This site asks a binder to handle grease and charge side by side. The target is an endonuclease from a candidate bacterial phylum, shown here as what may be one domain of it. The patch offers hydrophobic side chains (F52, F64, L65, I67, L74, I80) with lysines (K50, K63, K73) and acids (D54, D60) set among them. A good partner must cover the first group without leaving the second unpaired. Every verdict on binding below, like every structure, comes from computation and not from an experiment.

Target sequence: MYYVYVIKSVGEDWYYVGLTNNVNKRLHQHNLAQSTSTKAHSPFKLIYSKSFTDRMSARDYEKFLKIHSNKEKLIKSLQIAEVAKW

The starting design is a 94-residue minibinder that meets the target with helices 1 and 3.

Starting binder sequence: SIAEAIERLANEFERALLREFRKGNDESLTENFLSEKLKEFIKKAKEIEKAEEKDMEAKFNFLEALKQLIFFALFIEWLKARKKKKKKKKKKQQ

In silico complex, binder last:
């Protein structure tokens, strides 16, 4: 199982898109500042994950989400769901 | 639970869309095909919803799954566009 995930910095309006086979392990690595691409913005919370059975599809979805307009659309959708739940 | 059943259904529809894309028959993934698949999802999800009662949480989860599928359709369209661009670039280099 491969996962495309989005993490948000707790203290900033900053988001990171990644690909992993173990979301919990990867999140802990980000929160231990062990990732050079994200360490300046730690700590993080997981706001989204999506599973894929093959790595190629997960890789393509990661690329799609790294495009700013697509990432913003997803983030906006997640924020609306949180408000509507109340 | 209904929420889990509806989510599994949406994931199955997403996987079916990816399989169709991977067959290499770009003509089969038309706007009409995607529209008909969304209609099929709505019908099947409503059958699952009716089986358990009109729970407000189940309706919320149905709408979230529908938004998930619509967003995934954008991803499929992006894959189609990228594949077309790669074919055009390959022809230009030959």

In its predicted complex, helix 1 of the binder sets E14 against target K50, L18 against F52 and R22 against D54. Helix 3 supplies an aromatic row, F71, F72, F75 and W78, over the greasy patch, and R82 pairs with D60.

## E14T + Q68W

This mutant is predicted to bind far worse than the starting design, which stays the best design so far. In helix 1, E14 forms a salt bridge with target K50; in helix 3, Q68 only grazes the same lysine. With both mutations the model no longer settles on one way of docking, so T14 and W68 have no contacts to read. A likely factor is that threonine has no charge to offer K50, though W68 may share the blame.

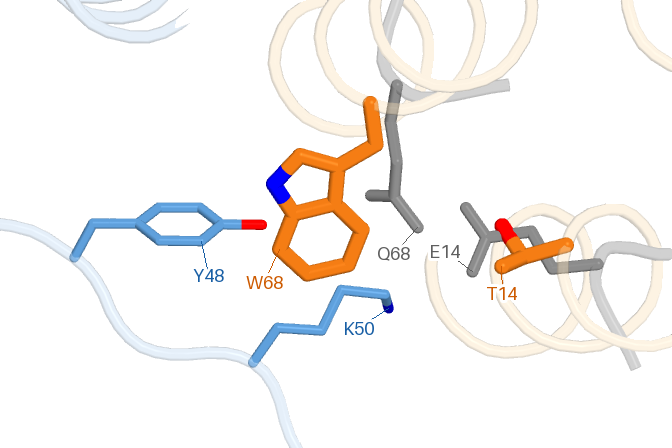
Binder mutations E14T and Q68W near target Y48 and K50, with the old side chains gray, the new ones orange and the target's residues blue. The close-ups each come from a single predicted structure, whose polar contacts are dashed; the text goes by what most predictions agree on, which may be fewer bonds.

## M56E + F60R

Here the mutant is expected to be a stronger binder, and both mutations are carried forward. M56, at the start of helix 3, has no steady contact with the target, and neither does E56. F60 lies against target A81, A84 and K85, whereas R60 keeps only a light touch on K85. The contacts don't explain the gain; they suggest only that the phenylalanine's greasy contact is dispensable here.

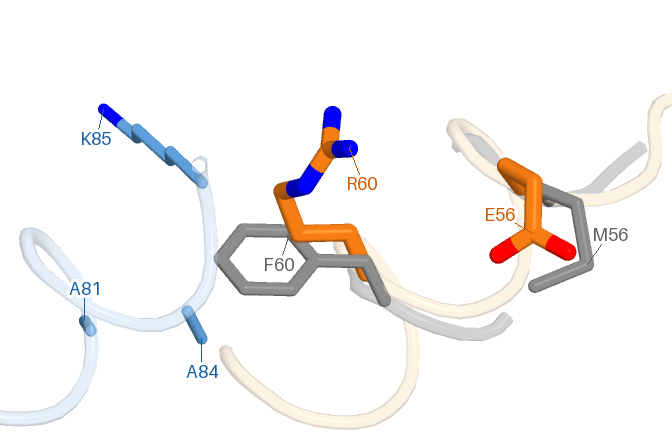
Binder mutations M56E and F60R beside target A81, A84 and K85.

## R15I + R22Y + F72Y + W78I

Far weaker predicted binding is the result, and the best design so far is unchanged. Before mutation, R15 brushes target T53, R22 holds D54 by a salt bridge and S57 by an H-bond, F72 covers K50 and F52, and W78 sits against K63, F64 and I67. Afterwards no docked arrangement is reliable. Tyrosine at 22 probably costs the positive charge that answers D54, but four mutations at once leave the blame shared.

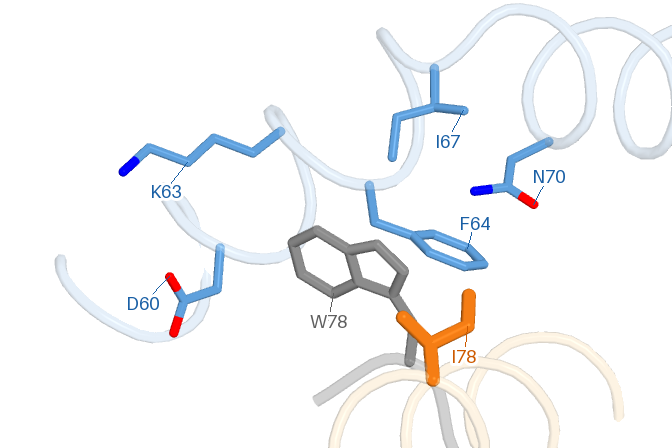
Binder mutation W78I, laid onto the earlier design's pose, near target D60, K63, F64, I67 and N70.

## Q68A + F72D + L79Y

This mutant is predicted to bind far worse, so none of its mutations is kept. All three sit in helix 3: Q68 touches target K50 lightly, F72 covers K50 and F52, and L79 rests on D60. The modelled complex loses its definite pose. Aspartate could in principle attract K50, but it is a poor replacement for an aromatic ring against F52, which may be part of the trouble.

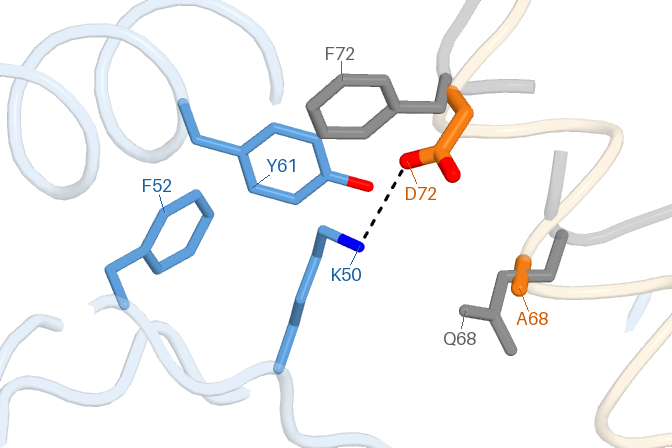
Binder mutations Q68A and F72D near target K50, F52 and Y61.

## E14Q + F75L + R82L

The mutant is expected to be a far weaker binder, and the best design so far stands. E14 and R82 form salt bridges with target K50 and D60, R82 doing so despite the nearby like charge of K63. Between them, F75 fills a space lined by D60, Y61 and F64. The new side chains find no dependable placement. Glutamine and leucine are both uncharged, so two charge pairs probably go at once; what F75L adds to the loss can't be separated.

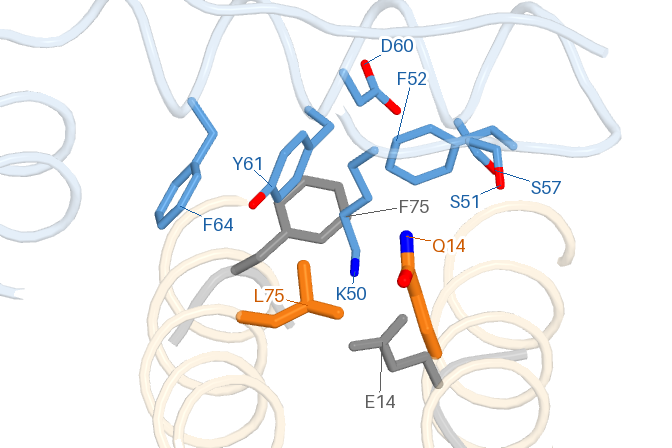
Binder mutations E14Q and F75L, laid onto the earlier design's pose, near target K50, F52, D60, Y61 and F64.

## R60W + Q68E + F75P

Predicted binding falls a long way again, and nothing is carried forward. R60 has only its light touch on target K85, and Q68 a similar one on K50, while F75 is firmly set against D60, Y61 and F64. The mutant gives no trustworthy interface. Proline tends to break helices, and position 75 is within helix 3, so F75P is a plausible culprit, though not an isolated one.

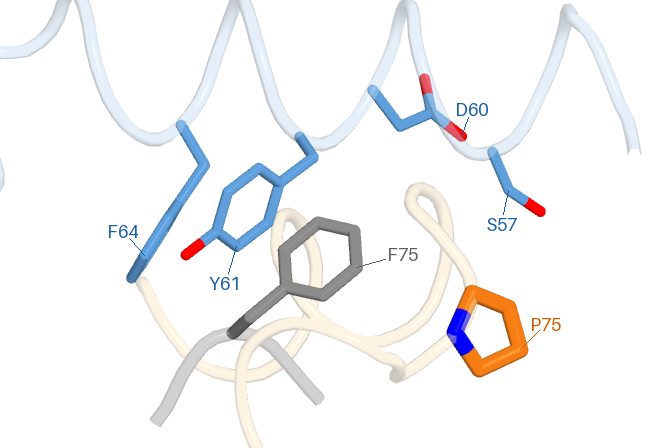
Binder mutation F75P, laid onto the earlier design's pose, near target S57, D60, Y61 and F64.

## L18Q + F72M + L74M + W78F

This mutant, too, is predicted to be a far worse binder than the best design so far, which is retained. L18 covers target F52 from helix 1. From helix 3, F72 reaches K50 and F52, L74 skims F64 and K73, and W78 lies on K63, F64 and I67. None of these contacts can be traced in the mutant's uncertain model. One possible reason is L18Q, which puts a polar side chain where a greasy one met F52.

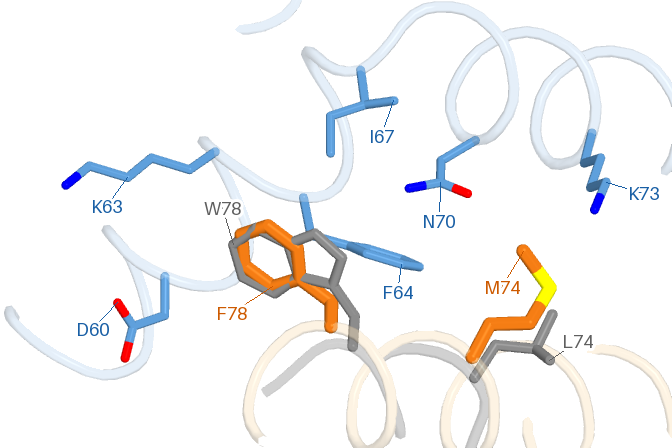
Binder mutations L74M and W78F near target K63, F64, I67 and K73.

## E64S + F71L + L74G

The mutant is predicted to bind better and becomes the best design so far, with all three mutations. E64 only grazes target A81, but the side chain of S64 forms an H-bond to the backbone of S77. L71 still covers F64, K73 and L74 and adds N70, while giving up F71's contacts with Y61 and L65. G74 keeps a faint touch on F64. Elsewhere, N11 gains an H-bond to K50, L63 and K67 reach I80, and F72 loses F52. The new H-bond from S64 may help, but the three mutations arrive together.

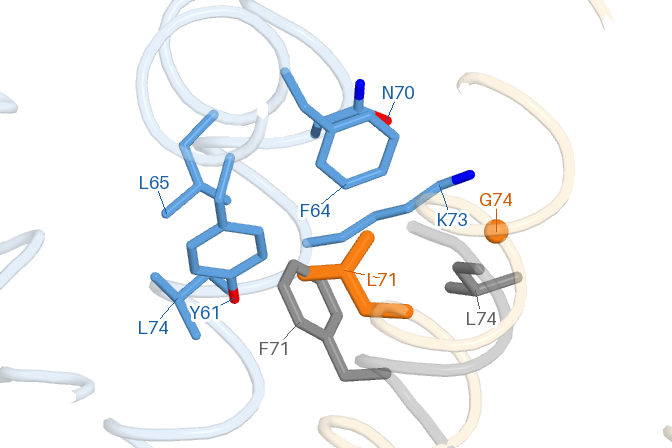
Binder mutations F71L and L74G among target Y61, F64, K73 and L74.

## R60G + L63M + G74A

No clear change in binding is predicted, and the mutations are not kept. R60 lies along target I80 and A84; G60, with no side chain, makes only slight contact there and with A81. M63 touches I80 more lightly than L63 does, and A74 meets F64 as faintly as G74. Since the losses are all at weakly held spots, a flat result is unsurprising.

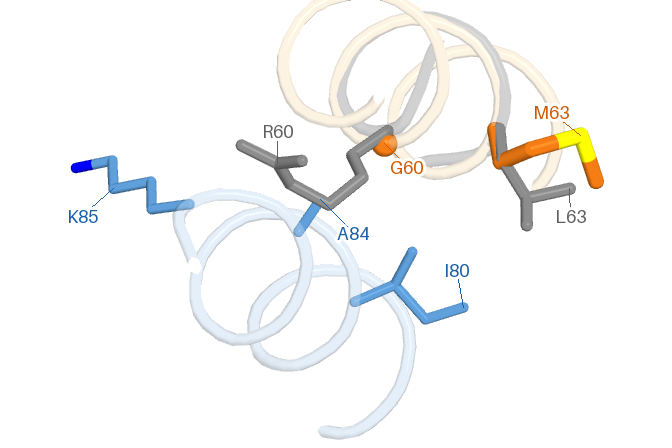
Binder mutations R60G and L63M near target I80, A84 and K85.

## R22K + K67E + W78Y

This one is expected to be a stronger binder, and its three mutations join the best design so far. K22 keeps both the salt bridge with target D54 and the H-bond to S57. E67 has less contact with I80 than K67 had, though S64 now reaches that residue. Y78 still covers F64 and I67 but leaves D60 and K63. Lysine preserves the charge that D54 calls for, and tyrosine preserves an aromatic ring; which mutation brings the gain is unclear.

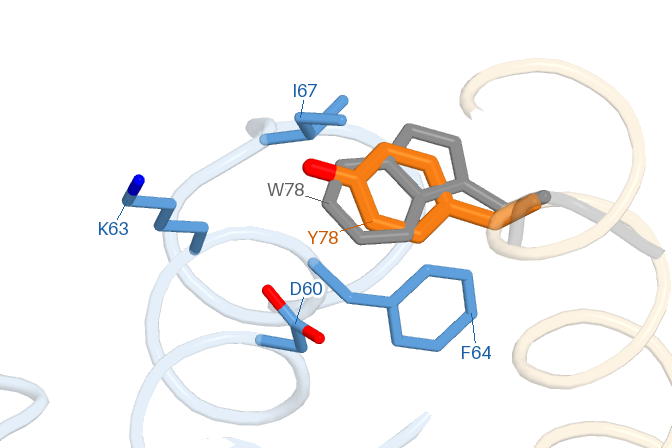
Binder mutation W78Y near target D60, K63, F64 and I67.

## N11E + L69A + R82K

Predicted binding is about the same, so the best design so far stays. E11 loses N11's H-bond to target K50. Residue 69 has no steady contact as leucine or alanine, and K82 keeps the salt bridge with D60. Q68 meanwhile gains an H-bond to S77. Lysine and arginine carry the same charge, which probably explains why D60 accepts either.

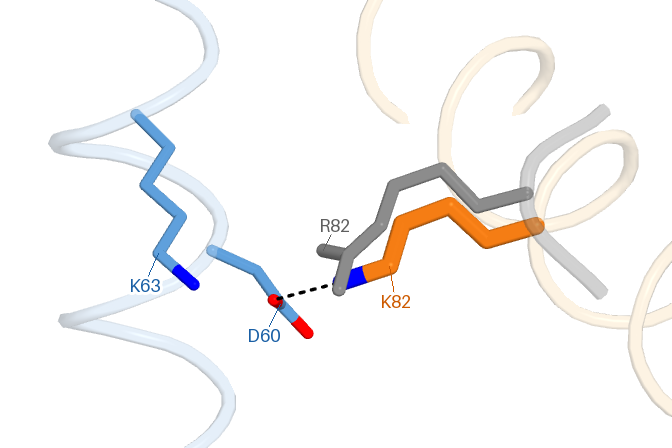
Binder mutation R82K beside target D60 and K63.

## N11D + E14R

This mutant also comes out level with the best design so far, and is not carried forward. D11 replaces N11's H-bond to target K50 with a salt bridge, and E7 adds another. R14 lies against K50 but can't pair with it as E14 does, and F72 loses its contact there. The acids at 7 and 11 perhaps make up for the one removed at 14.

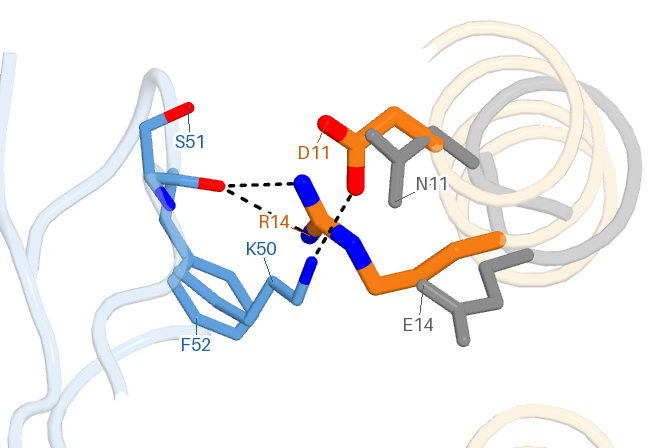
Binder mutations N11D and E14R around target K50, S51 and F52.

## A10K + R15S + K50A

The mutant is predicted to bind better, and its mutations are kept. Positions 10 and 15 are in helix 1 and the binder's own K50 is in helix 2; none has a steady contact with the target before or after. Around them, E14 settles more closely on the target's K50, while N11 loses its H-bond to that lysine. This exchange is too small to explain the gain.

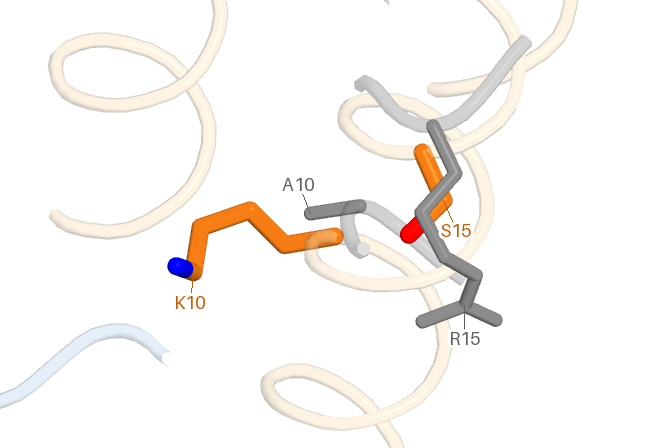
Binder mutations A10K and R15S in helix 1, with no target residue close enough to be drawn.

## A81K + R82K + Q93N

No real difference in binding is predicted, and the best design so far remains. Binder residues 81 and 93 stay clear of the target whichever side chain they carry. K82 repeats what R82 does, a salt bridge with target D60 beside the like charge of K63. With the interface charge conserved, there is little reason to expect a shift.

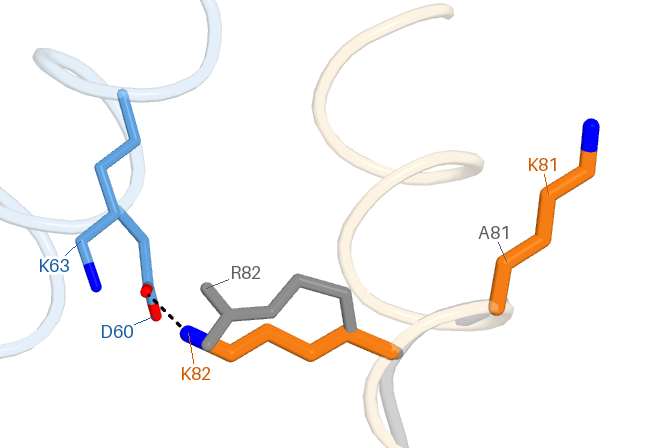
Binder mutations A81K and R82K near target D60 and K63.

## L63A + S64T + L71P + F72M

A far weaker binder is expected, and these mutations are dropped. The binder shifts on the target. T64 loses S64's H-bond to the backbone of S77, P71 keeps L74 but loses F64, N70 and K73, and M72 has only slight contact with K50. A63 moves onto K85, while E14 and L18 lose K50 and F52. Proline within helix 3 is a likely source of disruption, though the other mutations may contribute.

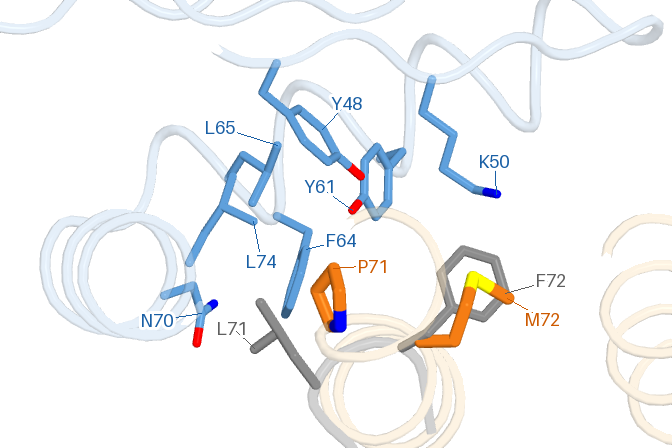
Binder mutations L71P and F72M near target K50, Y61, F64, N70 and L74.

## S35A + E53P + N61A + I70K

This mutant is predicted to be a better binder, and all four mutations are carried forward. S35 in helix 2, E53 in a loop and I70 in helix 3 have no steady contact with the target, and their replacements make none. N61 grazes target A81, a touch that A61 gives up. The contacts therefore don't account for the improvement. Alanine favors helices, so S35A and N61A may steady the binder itself.

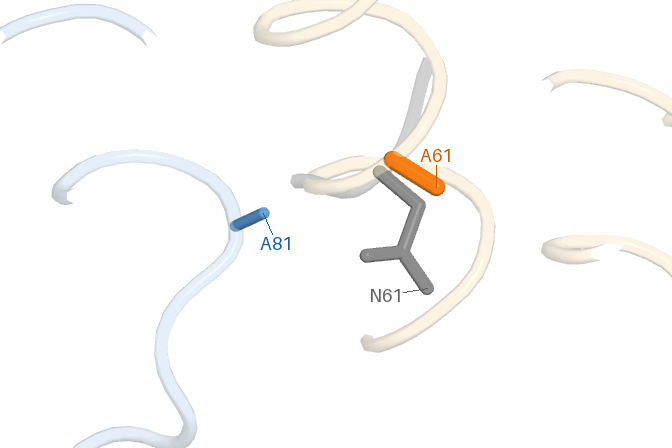
Binder mutation N61A near target A81.

## R60W + L63M + Q68N + Y78F

Binding is predicted to be worse, and the best design so far holds. W60 covers target V83, as R60 does, and adds A84. M63 matches L63's light touch on I80, and F78 keeps Y78's contacts with F64 and I67. N68 trades Q68's contact with L74 for an H-bond to S77. Most contacts survive, so they give no firm reason for the loss.

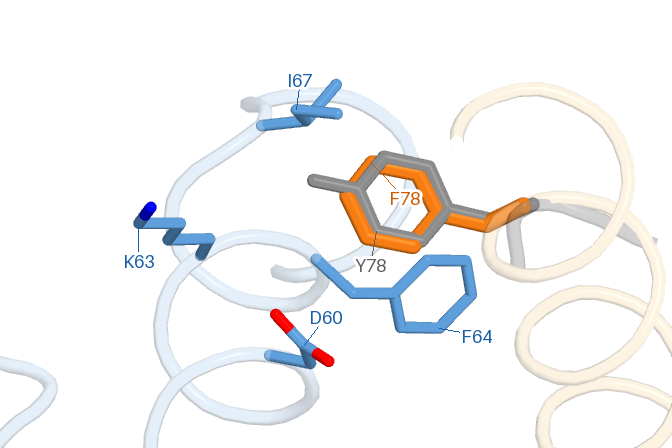
Binder mutation Y78F near target D60, K63, F64 and I67.

## S28K + T30S + L69A

The mutant is expected to bind about as well as the best design so far, which is kept. Residues 28 and 30 are in a loop and 69 is in helix 3, all without steady target contact before or after. Q68 gains an H-bond to target S77. Mutations this far from the interface would plausibly matter little.

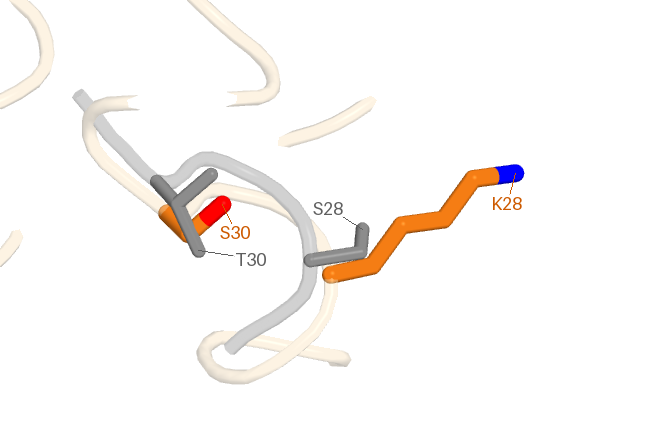
Binder loop mutations S28K and T30S, with no target residue close enough to be drawn.

## K22R + R60P + L63S + Q68N

This mutant is predicted to bind worse, and none of its mutations is adopted. R22 keeps the salt bridge with target D54 and adds one with D60 and an H-bond to S57. P60 moves from V83 to A84, S63 still only skims I80, and N68 again exchanges L74 for S77. The extra polar contacts at 22 don't rescue the mutant; a proline in helix 3 may be one reason.

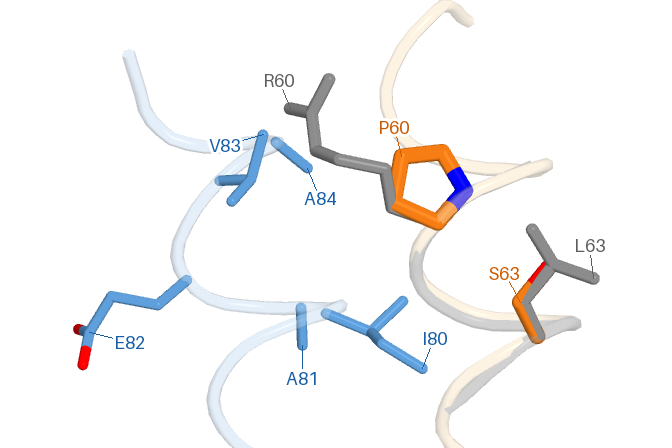
Binder mutations R60P and L63S near target I80, V83 and A84.

## The final design

The best design overall is the S35A + E53P + N61A + I70K mutant, with the mutations it inherited. It is predicted to bind far better than the starting design.

Final binder sequence: SIAEAIERLKNEFESALLREFKKGNDESLTENFLAEKLKEFIKKAKEIEAAEPKDEEAKRAFLSALEQLKLFAGFIEYLKARKKKKKKKKKKQQ

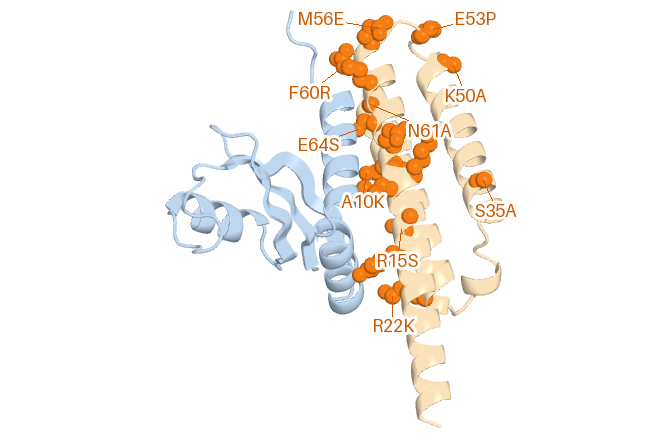
The whole final complex, with the target pale blue, the binder pale orange and the side chains that differ from the start shown as orange spheres.

## What this target wants from a binder

The predictions favor a binder that matches charge at the edges and keeps its grease in the middle. Target K50 wants an acid nearby: E14 serves in the final design, and E14R holds level only alongside N11D. Target D54 wants a positive charge, from lysine or arginine at 22, and D60 wants the same at 82.

Between these, L18 covers F52, while F72, F75 and L79 sit over K50, Y61, F64 and D60. Every mutant that changes one of these four is predicted to do far worse, but always with other mutations present. Position 71 takes phenylalanine or leucine against F64 and L74. Position 78 works as tryptophan or tyrosine over F64 and I67; phenylalanine appears only in weaker mutants, never alone. A small serine at 64 suits the backbone of S77, and Q68 is best left alone, since every mutant that replaces it loses ground.

What to avoid is proline within helix 3, uncharged side chains facing K50, D54 or D60, and wholesale changes to the greasy row. Position 60 needs no large greasy group. Some predicted gains come from residues that never touch the target, so positions away from the interface deserve attention too, even where the contacts can't say why.